A binder for this response regulator from Prosthecochloris faces a mixed chemical problem. The site combines greasy helical side chains with charged groups and a glycine-containing loop, and covering it means displacing water without leaving polar atoms short of partners.

Target sequence: MKILVIDDDDAVLNYIREILRHDGFNVLTTDNGSTAFEKLARNCDVTAVITDIIMPEEEGIEIIKKIKSEHPHIKIVAISGGGKMSPQSYLQLAYAVGADATLRKPFGHKELLNTLQNL

Starting minibinder, 91 residues: SKEFTPEERDRRERKLADGLSRFLIKLGKNSPQAGSPAVQKQIAEMEKSRRTNLPGAAKIAVVVAALQLATPAQKDAFVKEFVKLHRKFMN

Here is the predicted structure of the unmutated complex.
């Protein structure tokens, strides 16, 4: 299973990558949507995307919509912490526009792996 | 990035929810599905939500429920409006 992770926080990217690689997943990472779409175009074997909804220069909800439009078979896990809106509101909107699962930060190894297992 | 107090976040979420509700009400009324009882019910729920003293998150939940009936094209239009209103009220 090949997974693309999108988050502007390097600590979160490294955390998710470490968990997933330890469990035998192939992992690509990026910190923005523009590069994410380039990687998806080059890697037709990506089956899941884990994306943060809250990023400084791009709305994750737009990224979710575009992935579902261009790559309808990719499963999407939306993640969110606190911030401007309540995390619950962001995650509800993510589901409404095509996310297949959600995770609220902070999350542990078990929550992440269980979410991926249930896709 | 800016962090809001819970009170500021709620105030801004209520404004965002109101704008999104107004947008979806207009979209639903101008839709080929405007005569559908399900669409009419969701419009009524959003109109009620706009008049009711609810937390912003609860008003967003009403908006999300209405999106269950949206076509892909209507969801595309919603996302564009969301980005615009989010930038306006949450920045």

Nothing here is measured in a lab: the structures are computed, and each effect is judged by how a structure prediction model rates the interface. Each design makes a swap in the binder, starting from the running best, and is compared with it.

## Design 1: E13W

What does E13W, a large aromatic in binder helix 1, do?

Prediction: The modelled interface improves, and the swap is kept. E13 touches target M85 and hydrogen-bonds to S86. Tryptophan retains a hydrogen bond to S86 and lies against target S86, S89, Y90 and L93. This broader coverage probably outweighs the contacts that binder F4, L16 and I60 lose with the target loop.

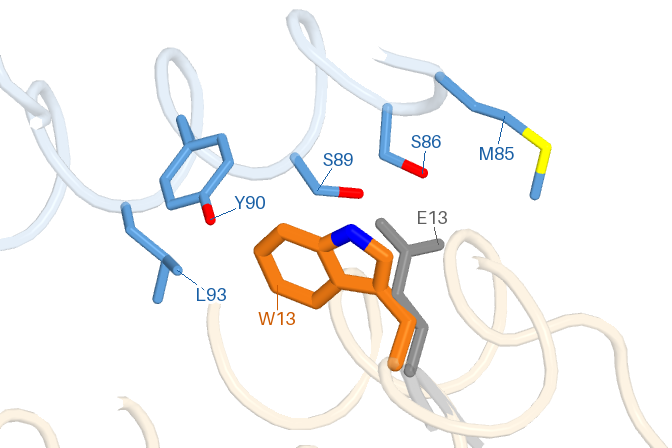
E13W near target M85, S86, S89, Y90 and L93, with the old side chain gray, the new one orange and target residues blue. Throughout, dashed lines are the polar contacts of just the one model drawn; some don't hold up in repeat predictions, and the text doesn't count them.

## Design 2: R87V

How does R87V in helix 4 fare?

Prediction: Predicted affinity decreases sharply, so R87 stays. The arginine only grazes target E57 and E59, and valine makes no lasting contact. That hardly explains so large a loss, though long-range charge attraction or valine's poor helix propensity may matter.

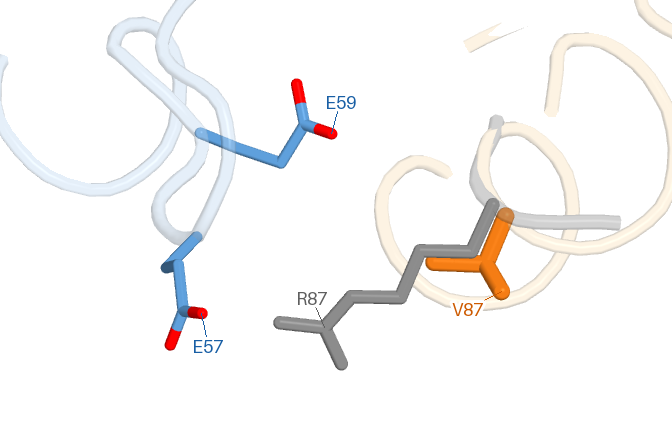
R87V with target E57 and E59.

## Design 3: H86R

What comes of H86R, one position earlier?

Prediction: Predicted affinity holds level, and H86 stays. Both side chains touch target E59 and Y90 and hydrogen-bond to Y90. Arginine turns the hydrogen bond with E59 into a salt bridge, while nearby binder residues both gain and lose contacts.

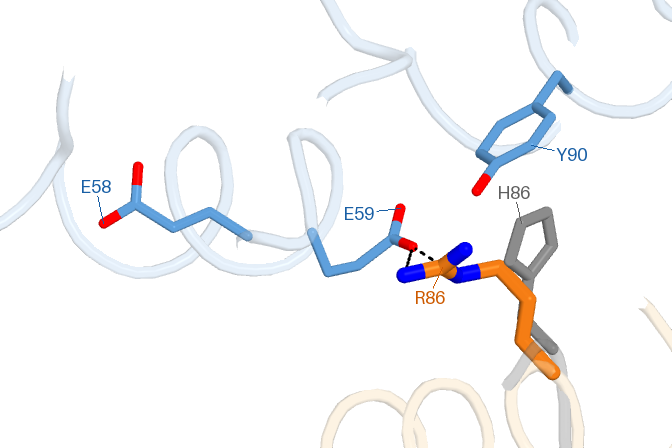
H86R with target E58, E59 and Y90.

## Design 4: V79I

Does V79I, adding one carbon in helix 4, matter?

Prediction: The design is far less likely to bind, by the model, and is dropped. V79 nestles among target I61, E62, K65 and V97. With isoleucine, the model cannot place the binder reliably, so crowding is a plausible cause but only an inference.

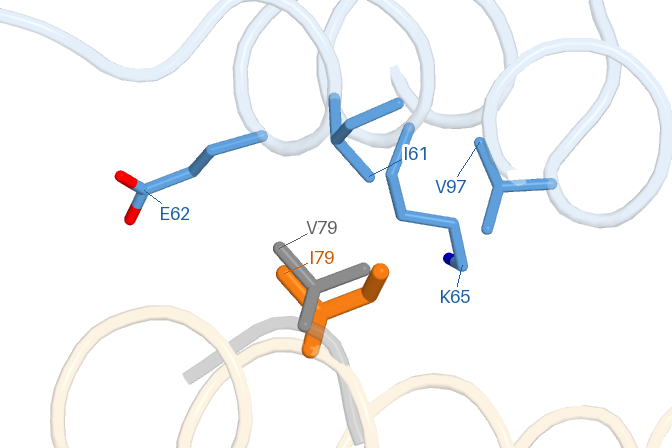
V79I with target I61, E62, K65 and V97.

## Design 5: P72D

What happens when P72D puts an acid early in helix 4?

Prediction: The swap is predicted to stabilize the complex and joins the running best. Proline merely brushes target K65, whereas aspartate forms a salt bridge with it. Pairing those opposite charges is the likely source of the gain.

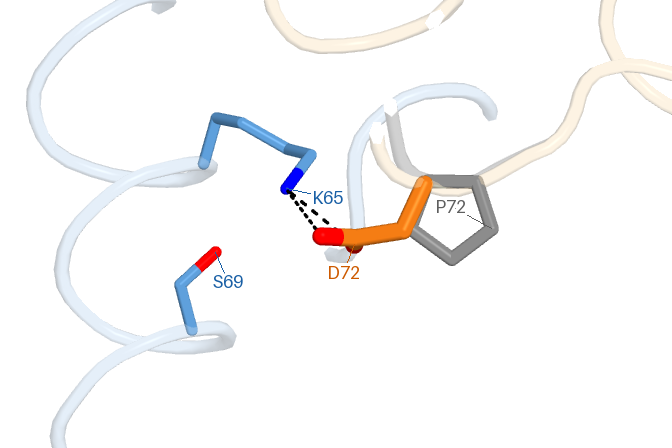
P72D with target K65 and S69.

## Design 6: R9Q

How does helix 1 take R9Q, which removes a positive charge?

Prediction: Predicted affinity increases, and Q9 is carried forward. In the running best, R9 simply rests on target M85. Glutamine does too, but also hydrogen-bonds to target S86, including its backbone. Binder W13 now reaches M85, and binder F4 gains packing and a backbone hydrogen bond with target K84. The shorter, neutral side chain may let the target loop settle closer.

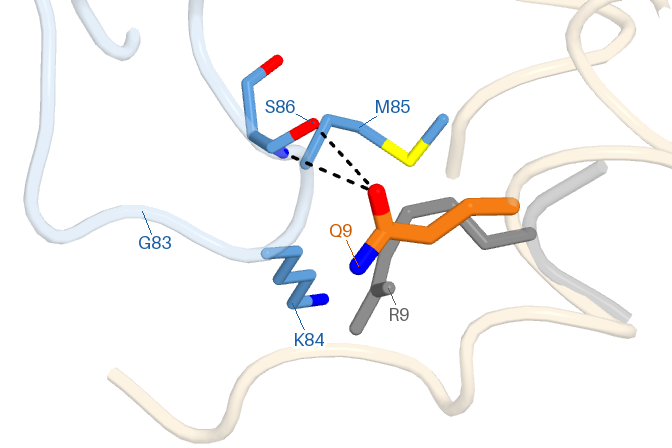
R9Q with target G83, K84, M85 and S86.

## Design 7: D72E

Does lengthening the helix 4 acid with D72E change anything?

Prediction: The modelled interface is about as good, so D72 remains. Either acid forms the salt bridge with target K65, suggesting that charge matters more here than reach.

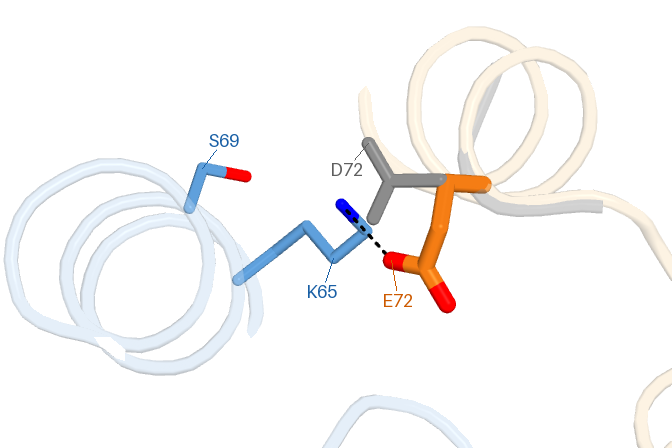
D72E with target K65 and S69.

## Design 8: K2R

What about K2R in the binder's opening loop?

Prediction: Predicted affinity is essentially unchanged, and K2 stays. Lysine skims target K84, and arginine skims G83 and K84. Neither seems engaged enough for the difference to count.

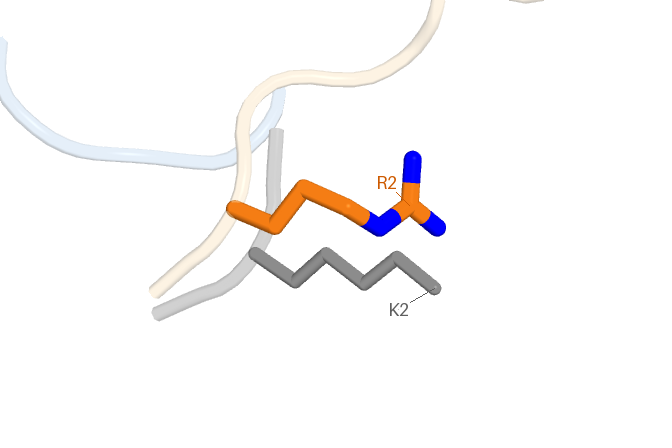
K2R, with no target residue near enough to draw.

## Design 9: H86K

How does lysine compare in helix 4, with H86K?

Prediction: The modelled interface deteriorates, so histidine stays. Like arginine, lysine keeps the hydrogen bond to target Y90 and makes a salt bridge with E59, so that bridge alone seems to offer no advantage. Here, however, binder F4 also loses its backbone hydrogen bond to target K84, which may explain the difference.

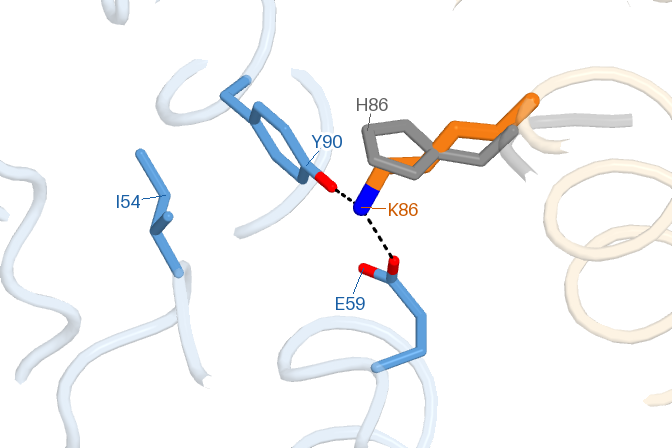
H86K with target I54, E59 and Y90.

## Design 10: I60R

What follows when I60R brings a charge into helix 3?

Prediction: The design is about as likely to bind, by the model, and I60 remains. Isoleucine touches target S89 and L93. Arginine gives up L93 but hydrogen-bonds to the S89 backbone, and binder W13 also bonds to S89. The polar gains may offset the lost hydrophobic contact.

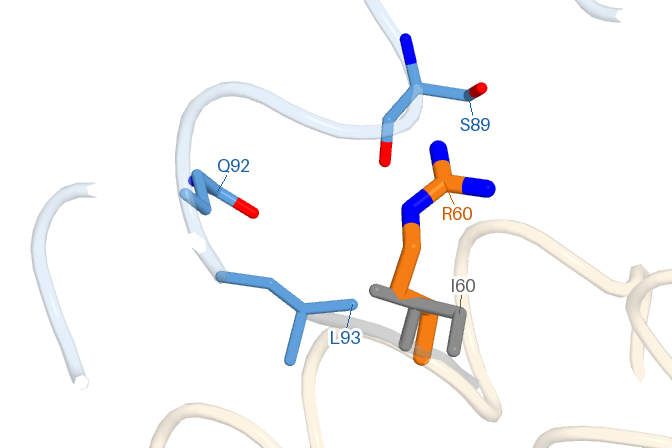
I60R with target S89, Q92 and L93.

## Design 11: L67I

Does L67I, moving a side-chain branch in helix 3, have an effect?

Prediction: The modelled interface holds steady, and L67 stays. Both isomers cover target A96, which apparently accepts either shape. A new contact between binder H86 and target I54 brings no evident benefit.

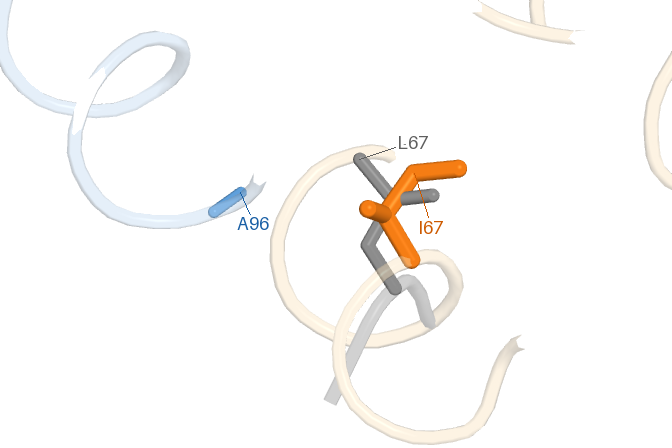
L67I with target A96.

## Design 12: F82Y

What does the added hydroxyl of F82Y do in helix 4?

Prediction: Predicted affinity hardly moves, and F82 is retained. Either ring sits against target I61 and L93, which may be what counts, although tyrosine loses target Y90. Elsewhere, binder V79 loses target I61 and binder V64 gains target A96.

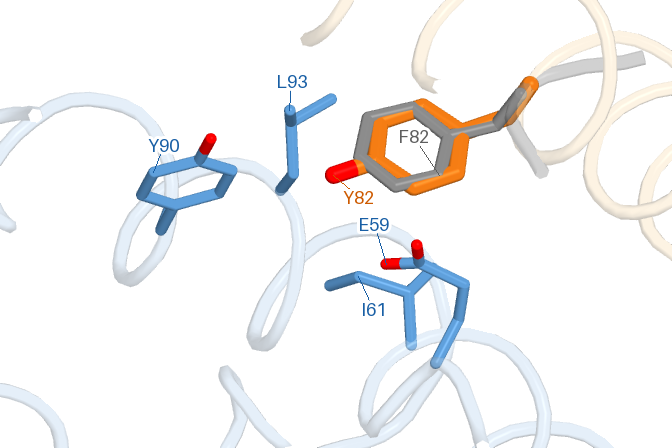
F82Y with target E59, I61, Y90 and L93.

## Design 13: D76Y

How does D76Y, trading an acid for a ring in helix 4, turn out?

Prediction: It is predicted to destabilize the complex greatly and is discarded. The salt bridge from D76 to target K65 gives way to simple packing. Binder F4 also lets go of target K84 and M85, though binder W13 picks up target S86. A ring appears to be a poor substitute for the charge pair.

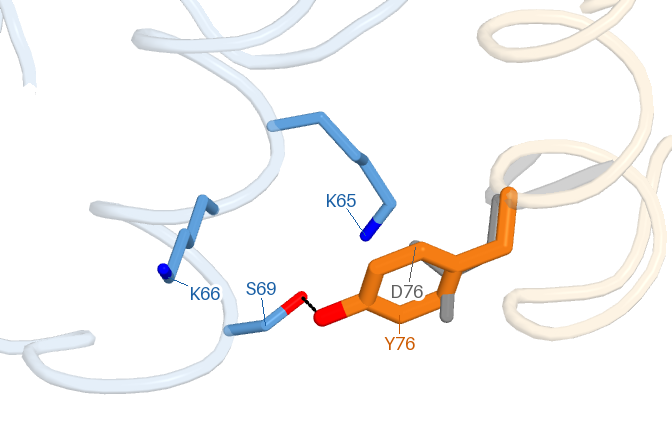
D76Y with target K65, K66 and S69.

## Design 14: E3L

What if E3L makes the binder's opening loop greasier?

Prediction: The complex is predicted to be about as stable, so E3 stays. Leucine keeps glutamate's contact with target K84 and adds M85. Other binder residues already cover that methionine, perhaps leaving little to gain.

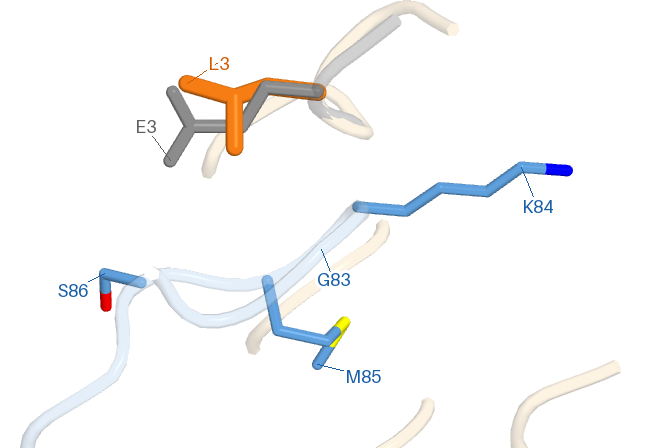
E3L with target G83, K84, M85 and S86.

## Design 15: K75P

How does helix 4 respond to K75P?

Prediction: The modelled interface deteriorates severely, and K75 stays. Lysine lies along target K65 and hydrogen-bonds to the backbone of A96. The proline variant yields no trustworthy binding arrangement. Proline cannot donate that bond and tends to disrupt helices, and either could be responsible.

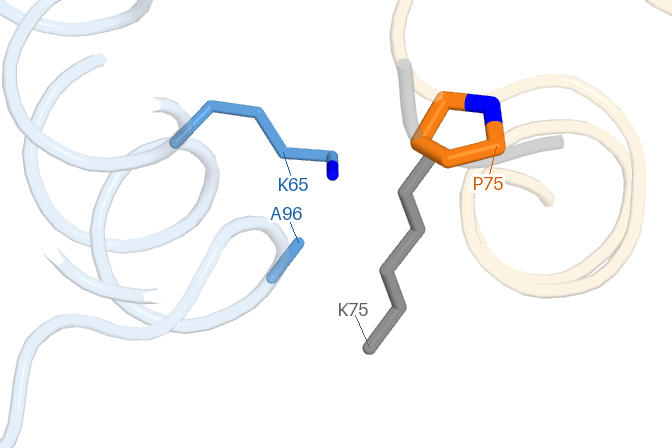
K75P with target K65 and A96.

## Design 16: V83A

What results from trimming helix 4 with V83A?

Prediction: By the model, binding is about equally likely, and V83 remains. Alanine still meets target E59 and E62, so valine's extra bulk seems dispensable.

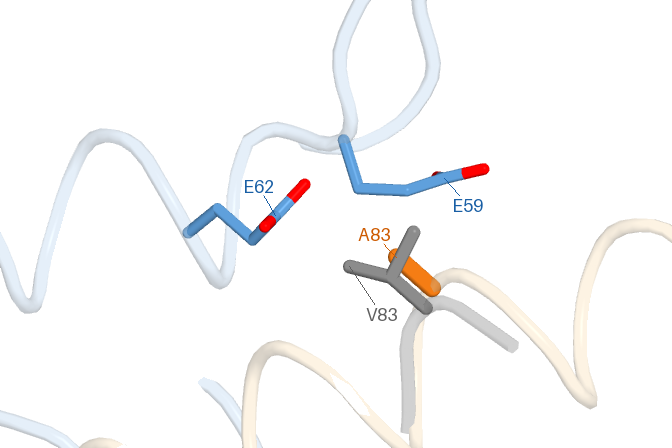
V83A with target E59 and E62.

## Design 17: W13E

With Q9 and D72 in place, what does restoring glutamate to helix 1 through W13E do?

Prediction: Predicted affinity decreases, so W13 stays. Glutamate keeps target M85 and hydrogen-bonds to S86 and S89, but abandons Y90 and L93. Binder E3 and F4 lose contacts with the target loop, while binder L16, F82 and M90 gain some. As in design 1, aromatic coverage seems worth more here than extra hydrogen bonding.

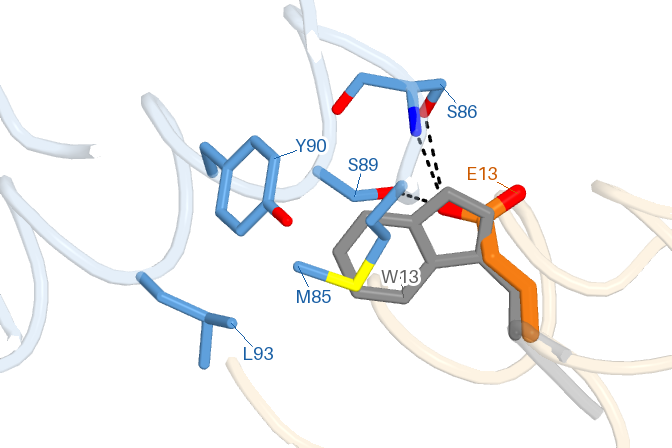
W13E with target M85, S86, S89, Y90 and L93.

## What this target wants

The best design overall is R9Q/E13W/P72D. Its predicted affinity is far above that of the start, and its interface is modelled with confidence.

Final sequence: SKEFTPEEQDRRWRKLADGLSRFLIKLGKNSPQAGSPAVQKQIAEMEKSRRTNLPGAAKIAVVVAALQLATDAQKDAFVKEFVKLHRKFMN

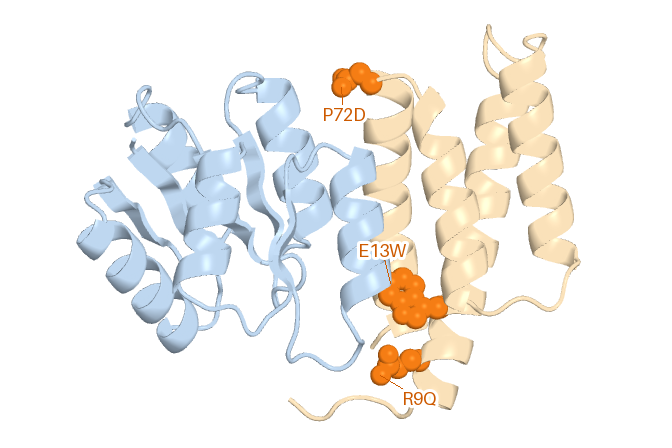
The final complex, with the target pale blue, the binder pale orange and side chains that differ from the start as orange spheres.

The predictions favor a hydrophobic center, with binder W13 spanning target M85, S89, Y90 and L93. Binder I60, V64, L67, F78, V79 and F82 together cover target I61, L93, A96 and V97. Valine is preferred to isoleucine at binder position 79, whereas 60, 67, 82 and 83 tolerate the swaps tried, as do loop positions 2 and 3.

Around that center, the model favors matched polar partners. Target K65 is best met by acids at binder positions 72 and 76, and either acid serves at 72. The target's K84–S86 loop suits a neutral amide at binder position 9 and backbone pairing with binder F4. Histidine or arginine at binder position 86 links target E59 and Y90.

The swaps to avoid, by these predictions, put glutamate at binder position 13, proline at 75, tyrosine at 76, isoleucine at 79, lysine at 86 or valine at 87. The last shows that even a residue with little direct contact can matter greatly to predicted binding.